Editing a Minibinder Against a Bacterial 2Fe-2S Ferredoxin-Type Domain

The target is a 2Fe-2S ferredoxin-type domain-containing protein from bacteria; proteins of this family typically carry electrons. The binder is a 94-residue helical minibinder. All structures and outcomes below are computed by a structural model, so they are likely but have not been verified by measurement.

Target sequence: MFKVVIDPQGLEARLLPGSCLTELEFELYGQESVSFGCKVGACGACVVEVVEGLANLGIKGCDEQRFLETLGYSRETFRLACQCHLNGAVRIRAVSSLHE

Starting binder sequence: SSAEFDRLIAEFDTELYRLMVEAFRKLVLKISPKKFHARLRRIFKREAAKLKKRVRNLGIDVSDERFEIRTTMVWRKHGKALLKEFERIWAAAQ

The two are predicted to dock like this:
């Protein structure tokens, strides 16, 4: 099990190794944590900034990087949470402005 | 042994599902999906604690990490399925 910490609220979840971060939607159901929309990397609702443990989220593909750049998130620390798979502890914060 | 733990997990899987379905039937359209999720989590934590005590009392050799992984797999399976259906019914009823 790996811990995910969500800033600024300090919410915590423990997820199975290899879990997609979309699991946060179930584990933290009803709490404001990370927003998910399309879950296929096409909408930007799930953009997060990785505060700690970037290496633990799997490799950002070139399609993900290009899409993030179109949204204004070019730094390596930005990820689409729905494209991330958990391989160690991580600390993140939601940065999407597309949440309604 | 591994076979003994697998048997206990199968019993836990079945009993947890039964309890969660019972809660679903009693609470659907009576509480919010958020409250239902919280109720399912309480049922899971209670039943997992009972299983952990039983595993220890029977002297079954399983690590805390393997115990947590195996019980969490059951939790995700049943919890996600029932919550999805609860939400669907809630949304349809407005």
């Amino acid at each position: 099990m790996f811990k995910v910490v969500i800033d600024p609220q300090g919410l915590e979840a423990r997820l199975l190794p290899g879990s997609c971060l979309t699991e946060l939607e179930f584990e933290l159901y009803g709490q404001e944590s990370v927003s998910f929309g399309c879950k296929v990397g096409a909408c930007g609702a799930c953009v997060v900034e990785v505060v700690e443990g970037l290496a633990n989220l799997g490799i950002k593909g070139c399609d993900e990087q290009r899409f993030l750049e179109t949204l204004g998130y070019s730094r390596e620390t930005f990820r689409l949470a729905c494209q991330c798979h958990l391989n160690g502890a991580v600390r993140i914060r939601a940065v999407s402005s597309l949440h309604e | 042994s591994s076979a003994e733990f697998d048997r206990l997990i199968a019993e836990f899987d079945t009993e947890l599902y039964r309890l969660m379905v019972e809660a679903f039937r009693k609470l659907v359209l009576k509480i919010s999906p958020k409250k239902f999720h919280a109720r399912l989590r309480r049922i899971f934590k209670r039943e997992a604690a009972k299983l952990k005590k039983r595993v220890r009392n029977l002297g079954i050799d399983v690590s805390d990490e393997r115990f947590e992984i195996r019980t969490t797999m059951v939790w995700r399976k049943h919890g996600k399925a029932l919550l999805k259906e609860f939400e669907r019914i809630w949304a349809a009823a407005q």

The site on the target combines a helix bearing Glu23, Phe26, Glu27 and Leu28 with a strand residue, Arg14, and loop residues Met1, Leu16, Pro17, Tyr29 and Gly30. It therefore offers greasy and aromatic surface beside two acids and one base. The starting binder meets it with helices 2 and 3. On helix 2, Pro33 and His37 lie against the target's Tyr29, Lys34 against Gly30, and Arg41 pairs with Glu27. On helix 3, Glu68 pairs with Arg14, Ile69 and Thr72 cover Met1 and Leu16, Trp75 meets Phe26 and Glu27, Arg76 and Lys80 pair with Glu23, and Leu83 and Glu87 reach Tyr29. This design is the first current lead, and each candidate below edits the lead of its moment.

1. Would you expect glutamate 68 to asparagine, together with methionine 73 to tyrosine, to loosen this binder's hold on the target?
Prediction: Yes, it loosens, and by a large margin; the current lead stays. Both residues are on helix 3. In the lead, Glu68 touches the target's Met1 and forms a salt bridge with Arg14, while Met73 only grazes Leu16. The model finds no dependable placement for the edited binder. Asparagine has no charge to offer Arg14, which may contribute, but the two edits are not separated.

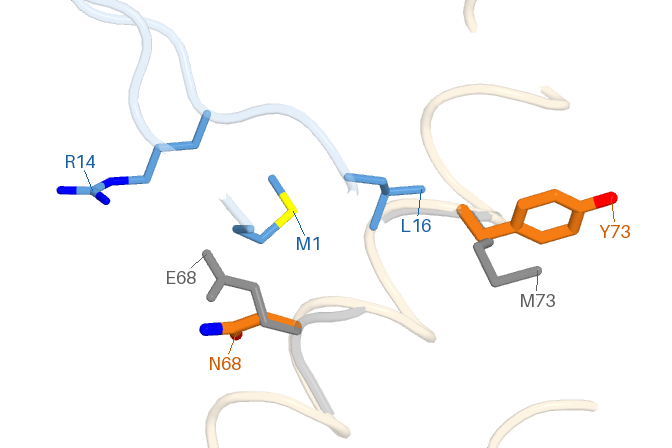
Methionine 73 to tyrosine and glutamate 68 to asparagine, with the old side chains in gray, the new ones in orange and the target's Met1, Arg14 and Leu16 in blue. Each close-up shows one of several predicted models, with close polar atoms joined by dashes; a bond that most other predictions lack is treated as absent in the text.

2. Is complex formation with the target favoured or disfavoured by proline 33 to alanine, glutamate 68 to proline and arginine 76 to asparagine?
Prediction: Strongly disfavoured; the current lead stays. Pro33, on helix 2, rests on the target's Tyr29. On helix 3, Glu68 pairs with Arg14, and Arg76 pairs with Glu23 while covering Leu16. None of these contacts can be trusted in the edited model. A plausible reason is that two charged partners are lost at once, though the share of each edit is unknown.

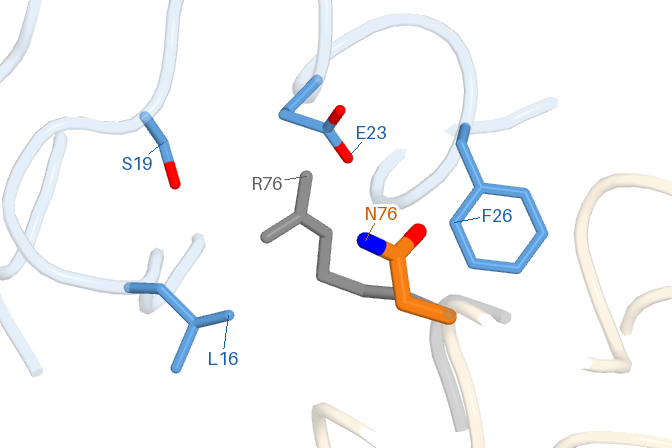
Arginine 76 to asparagine, with the variant laid onto the earlier design's pose, near the target's Leu16, Ser19, Glu23 and Phe26.

3. Will threonine 14 to alanine, with threonine 71 to valine, let the binder engage the target more strongly?
Prediction: No, about as strongly; the edits are not carried forward. Thr14 is on helix 1 and Thr71 on helix 3, and neither has a steady contact with the target before or after the change. With no interface contact altered, an unchanged result is unsurprising.

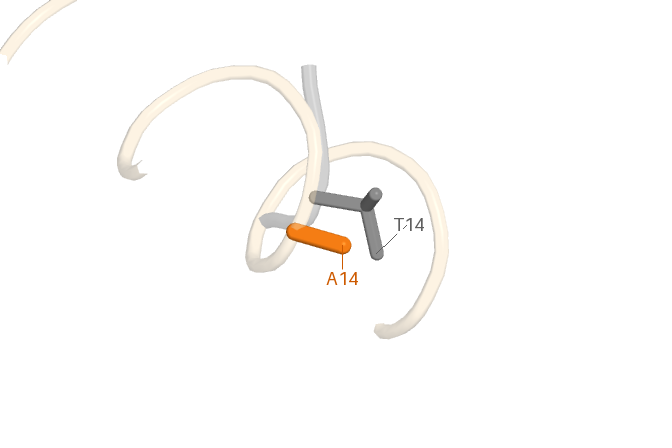
Threonine 14 to alanine, where no target residue is close enough to be drawn.

4. True or false: relative to the current lead, methionine 73 to tryptophan plus lysine 80 to phenylalanine would favor binding to the target.
Prediction: False; it would disfavor binding, by a clear margin, and the current lead stays. Both positions are on helix 3. Trp73 now rests properly on the target's Leu16, where methionine made only slight contact. Phe80 keeps lysine's contact with Phe26 but gives up its salt bridge with Glu23. The likely inference is that the added greasy contact does not repay the lost charge pairing.

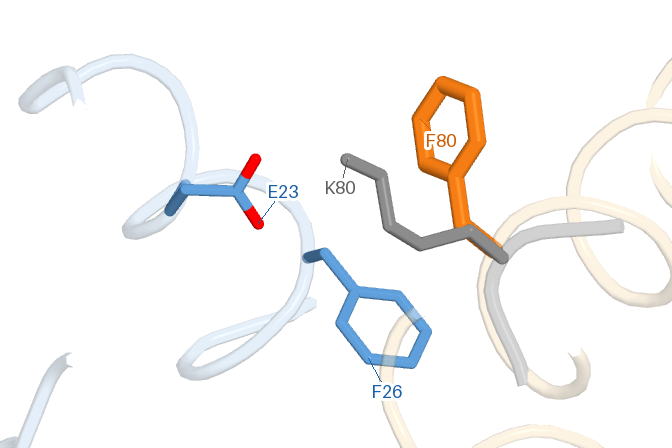
Lysine 80 to phenylalanine, beside the target's Glu23 and Phe26.

5. Would you expect lysine 34 to glutamine, arginine 76 to histidine and leucine 83 to valine to loosen this binder's hold on the target?
Prediction: Yes, it loosens greatly; the current lead stays. On helix 2, Gln34 shifts from the target's Gly30 to Tyr29. On helix 3, His76 exchanges arginine's contacts with Leu16 and Glu23 for a hydrogen bond to Glu27, while Val83 still touches Phe26 and Tyr29. Elsewhere, Arg41 loses its hydrogen bond to the backbone of Glu27, and Glu68 its salt bridge with Arg14. The loss of several polar links probably matters, but no single edit can be blamed.

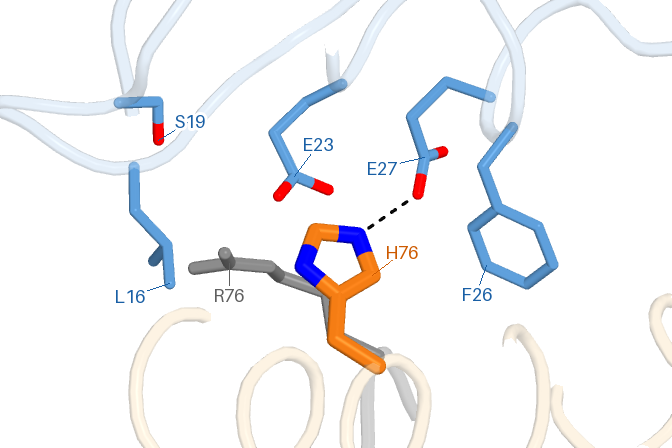
Arginine 76 to histidine, near the target's Leu16, Ser19, Glu23, Phe26 and Glu27.

6. Is complex formation with the target favoured or disfavoured by arginine 41 to lysine and arginine 76 to phenylalanine?
Prediction: Disfavoured, by a large margin; the current lead stays. Arg41, on helix 2, holds the target's Glu27 through a salt bridge and also bonds to its backbone; Arg76, on helix 3, pairs with Glu23. The edited complex has no reliable modelled arrangement. Lysine keeps the positive charge at 41, whereas phenylalanine removes it at 76, so the missing partner for Glu23 is one possible cause.

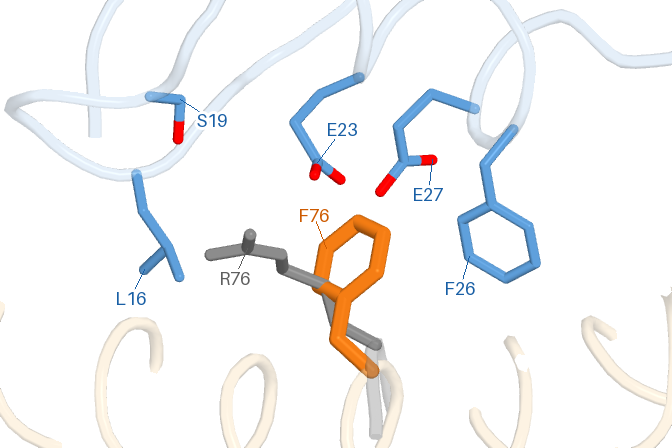
Arginine 76 to phenylalanine, with the variant laid onto the earlier design's pose, near the target's Leu16, Ser19, Glu23, Phe26 and Glu27.

7. Will histidine 37 to methionine, with leucine 83 to alanine, let the binder engage the target more strongly?
Prediction: No, far less strongly; the current lead stays. His37, on helix 2, and Leu83, on helix 3, both lie against the target's Phe26 and Tyr29, and His37 also bonds to the backbone of Phe26. The model cannot place the edited pair with confidence. Methionine's side chain cannot replace that hydrogen bond, and alanine offers less surface; either or both may be responsible.

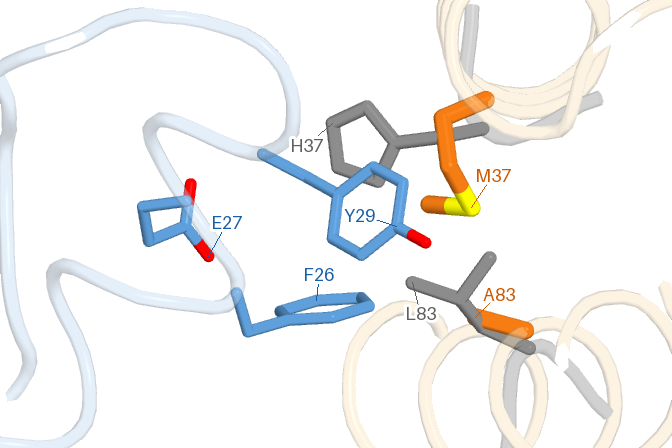
Histidine 37 to methionine and leucine 83 to alanine, facing the target's Phe26, Glu27 and Tyr29.

8. True or false: relative to the current lead, proline 33 to phenylalanine, glutamate 68 to aspartate and lysine 80 to leucine would favor binding to the target.
Prediction: False; it would strongly disfavor binding, and the current lead stays. Pro33 on helix 2 touches the target's Tyr29; on helix 3, Glu68 pairs with Arg14 and Lys80 with Glu23. No trustworthy pose remains. Aspartate keeps its negative charge on a shorter side chain, but leucine leaves Glu23 without lysine's charge, a plausible part of the loss.

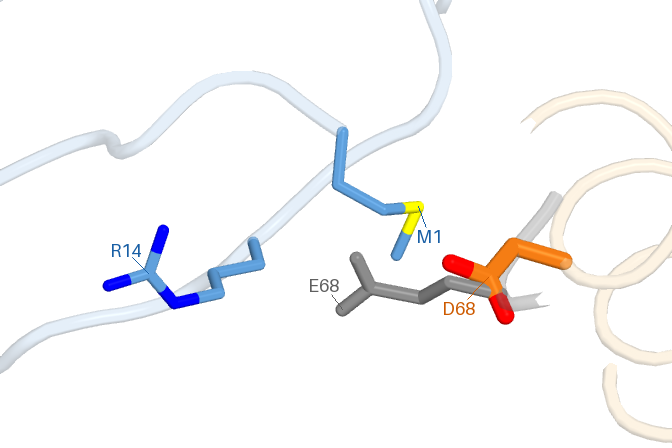
Glutamate 68 to aspartate, beside the target's Met1 and Arg14.

9. Would you expect lysine 34 to arginine and leucine 83 to valine to loosen this binder's hold on the target?
Prediction: Yes, it loosens, clearly though not drastically; the current lead stays. On helix 2, Arg34 keeps both the positive charge and the contact with the target's Gly30. On helix 3, Val83 still touches Tyr29 but no longer Phe26. The smaller side chain's reduced greasy contact is the likelier explanation, although the edits were made together.

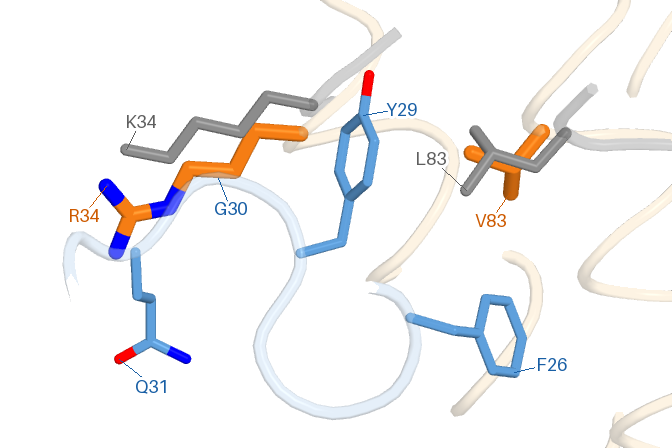
Lysine 34 to arginine and leucine 83 to valine, near the target's Phe26, Tyr29, Gly30 and Gln31.

10. Is complex formation with the target favoured or disfavoured by glutamate 68 to phenylalanine, tryptophan 75 to valine and lysine 80 to phenylalanine?
Prediction: Heavily disfavoured; the current lead stays. All three sit on helix 3. Glu68 and Lys80 supply salt bridges to the target's Arg14 and Glu23, and Trp75 covers Phe26 while bonding to Glu27. The edited complex is not modelled with any certainty. Every replacement is nonpolar, so the lost charge and hydrogen-bonding ability probably count against the set as a whole.

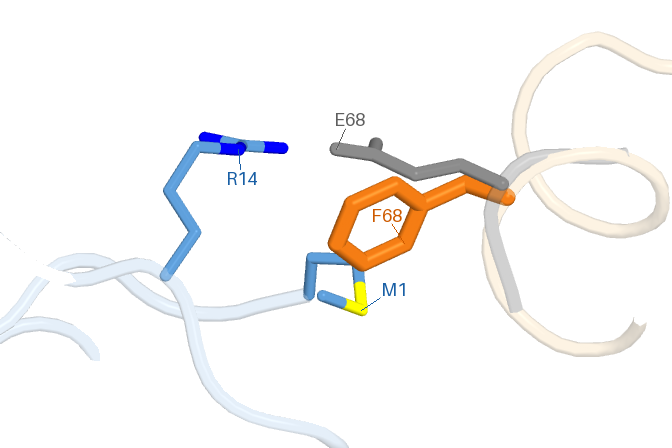
Glutamate 68 to phenylalanine, with the variant laid onto the earlier design's pose, beside the target's Met1 and Arg14.

11. Will glycine 79 to lysine, with lysine 80 to glutamate, let the binder engage the target more strongly?
Prediction: No, much less strongly; the current lead stays. These neighbors are on helix 3. Gly79 makes only slight contact with the target's Phe26, while Lys80 rests on Phe26 and pairs with Glu23. The edited model gives no dependable position for either. Glutamate at 80 would set a negative charge near the acidic Glu23, so repulsion is a reasonable inference, though lysine 79 may also play a part.

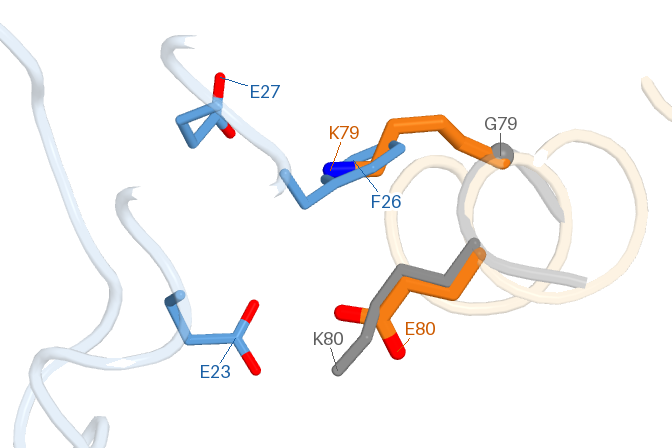
Lysine 80 to glutamate and glycine 79 to lysine, with the variant laid onto the earlier design's pose, near the target's Glu23, Phe26 and Glu27.

12. True or false: relative to the current lead, lysine 34 to arginine, tryptophan 75 to isoleucine and arginine 76 to tyrosine would favor binding to the target.
Prediction: False; it would disfavor binding by a wide margin, and the current lead stays. Lys34, on helix 2, touches the target's Gly30. On helix 3, Trp75 meets Phe26 and bonds to Glu27, and Arg76 pairs with Glu23. No confident arrangement survives the edits. Isoleucine can neither stack as an aromatic ring nor form tryptophan's side-chain hydrogen bond, which may contribute alongside the lost charge at 76.

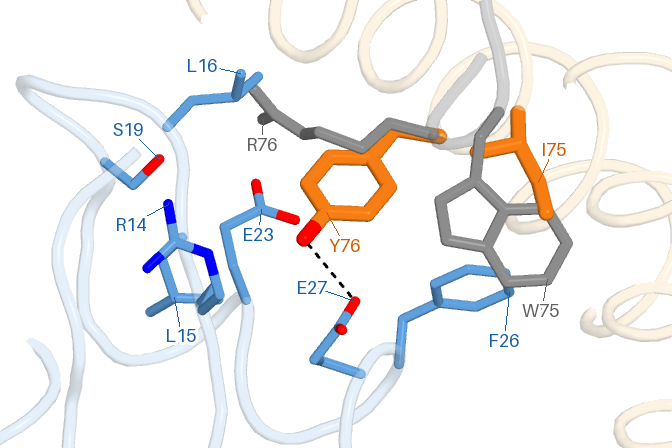
Arginine 76 to tyrosine and tryptophan 75 to isoleucine, near the target's Arg14, Leu15, Leu16, Ser19, Glu23, Phe26 and Glu27.

13. Would you expect leucine 29 to glycine, histidine 37 to tyrosine and arginine 76 to histidine to loosen this binder's hold on the target?
Prediction: No, it tightens it, by a clear margin; all three edits are carried forward in a new current lead. Residue 29, in a loop, has no steady target contact before or after. On helix 2, Tyr37 still covers the target's Phe26 and Tyr29 and now bonds to the backbone of both Phe26 and Glu27. On helix 3, His76 gives up arginine's salt bridge with Glu23 but touches Phe26 and bonds to Glu27. Arg41 loses its bond to the backbone of Glu27. Tyrosine, aromatic and polar at once, suits this mixed surface and may help, but the edits are not tested apart.

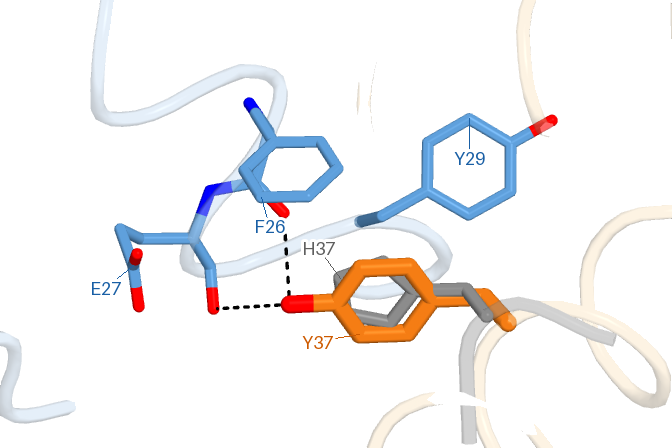
Histidine 37 to tyrosine, facing the target's Phe26, Glu27 and Tyr29.

14. Is complex formation with the target favoured or disfavoured by tyrosine 17 to leucine and phenylalanine 44 to histidine?
Prediction: Favoured, by a clear margin; both edits join the previous three in the new current lead. Tyr17 is on helix 1 and Phe44 on helix 2, and neither they nor their replacements hold a steady contact with the target. The contacts therefore do not explain the gain. An effect within the binder itself is possible, but nothing here shows it.

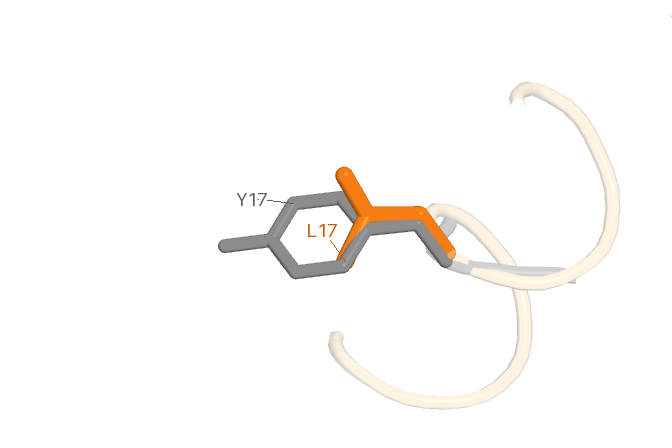
Tyrosine 17 to leucine, where no target residue is close enough to be drawn.

15. Will arginine 25 to asparagine, phenylalanine 67 to valine and lysine 84 to arginine let the binder engage the target more strongly?
Prediction: No, about as strongly; the current lead stays. Residue 25 is on helix 1, the other two on helix 3, and none has a steady target contact in either version. Elsewhere, the binder's unedited Glu65 gains a salt bridge with the target's Arg14, yet this brings no predicted overall benefit.

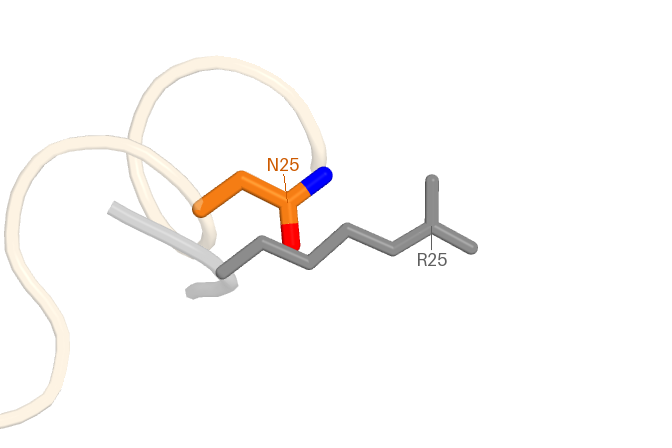
Arginine 25 to asparagine, where no target residue is close enough to be drawn.

16. True or false: relative to the current lead, glutamate 15 to arginine and arginine 66 to glutamate would favor binding to the target.
Prediction: False; it would disfavor binding, by a clear margin, and the current lead stays. Residue 15 is on helix 1 and residue 66 on helix 3. Both edits reverse a charge, but neither position steadily touches the target before or after, so the contacts leave the loss unexplained.

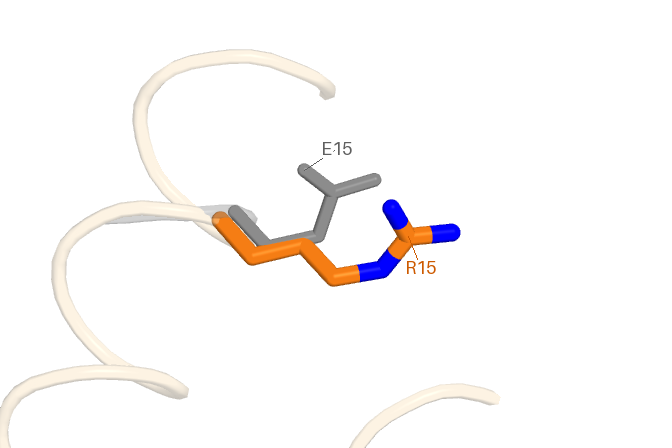
Glutamate 15 to arginine, where no target residue is close enough to be drawn.

The best design overall is the lead from candidate 14, which carries leucine 17, glycine 29, tyrosine 37, histidine 44 and histidine 76. It is predicted to bind far better than the starting design, and its modelled interface is confident.

Final binder sequence: SSAEFDRLIAEFDTELLRLMVEAFRKLVGKISPKKFYARLRRIHKREAAKLKKRVRNLGIDVSDERFEIRTTMVWHKHGKALLKEFERIWAAAQ

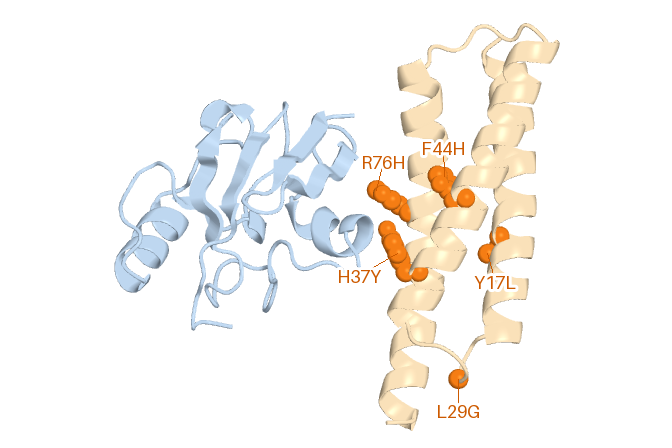
The whole final complex, with the target in pale blue, the binder in pale orange and the side chains that differ from the start as orange spheres.

What this target wants from a binder

The predictions favor two helices that match the target's mixture of greasy and charged surface. Around Phe26 and Tyr29, they favor an aromatic side chain that can also hydrogen-bond at 37: tyrosine appears in a gain, methionine in a large loss. Tryptophan at 75 and leucine at 83 are best kept, since the smaller or non-aromatic replacements tried there all came with losses. Proline 33 also touches Tyr29, and neither alanine nor phenylalanine arrived in a successful set.

Toward the acids, the predictions favor lysine at 80, facing Glu23, and arginine at 41, facing Glu27. Phenylalanine, leucine and glutamate at 80 all came with losses, as did lysine at 41. Position 76 is subtler: histidine, bonding to Glu27, appears in both a large loss and a gain, so its value seems to depend on its companions. Asparagine, phenylalanine and tyrosine there appeared only in losses.

At the other end, glutamate 68 faces Arg14, and every replacement tried accompanied a large loss. Isoleucine 69 and threonine 72, never edited, cover Met1 and Leu16. Methionine 73 is best left alone, as larger aromatic residues there brought no gain. Lysine 34 suits Gly30, with no gain from glutamine or arginine.

What to avoid, then, is removing charges that face Arg14 or Glu23, placing a negative charge near Glu23, or trimming the greasy contacts with Phe26 and Tyr29. Most edits were tested in groups, so these are leanings rather than proofs. Positions away from the interface also deserve care: edits there were variously predicted to help, to hurt or to change nothing, for reasons the contacts do not reveal.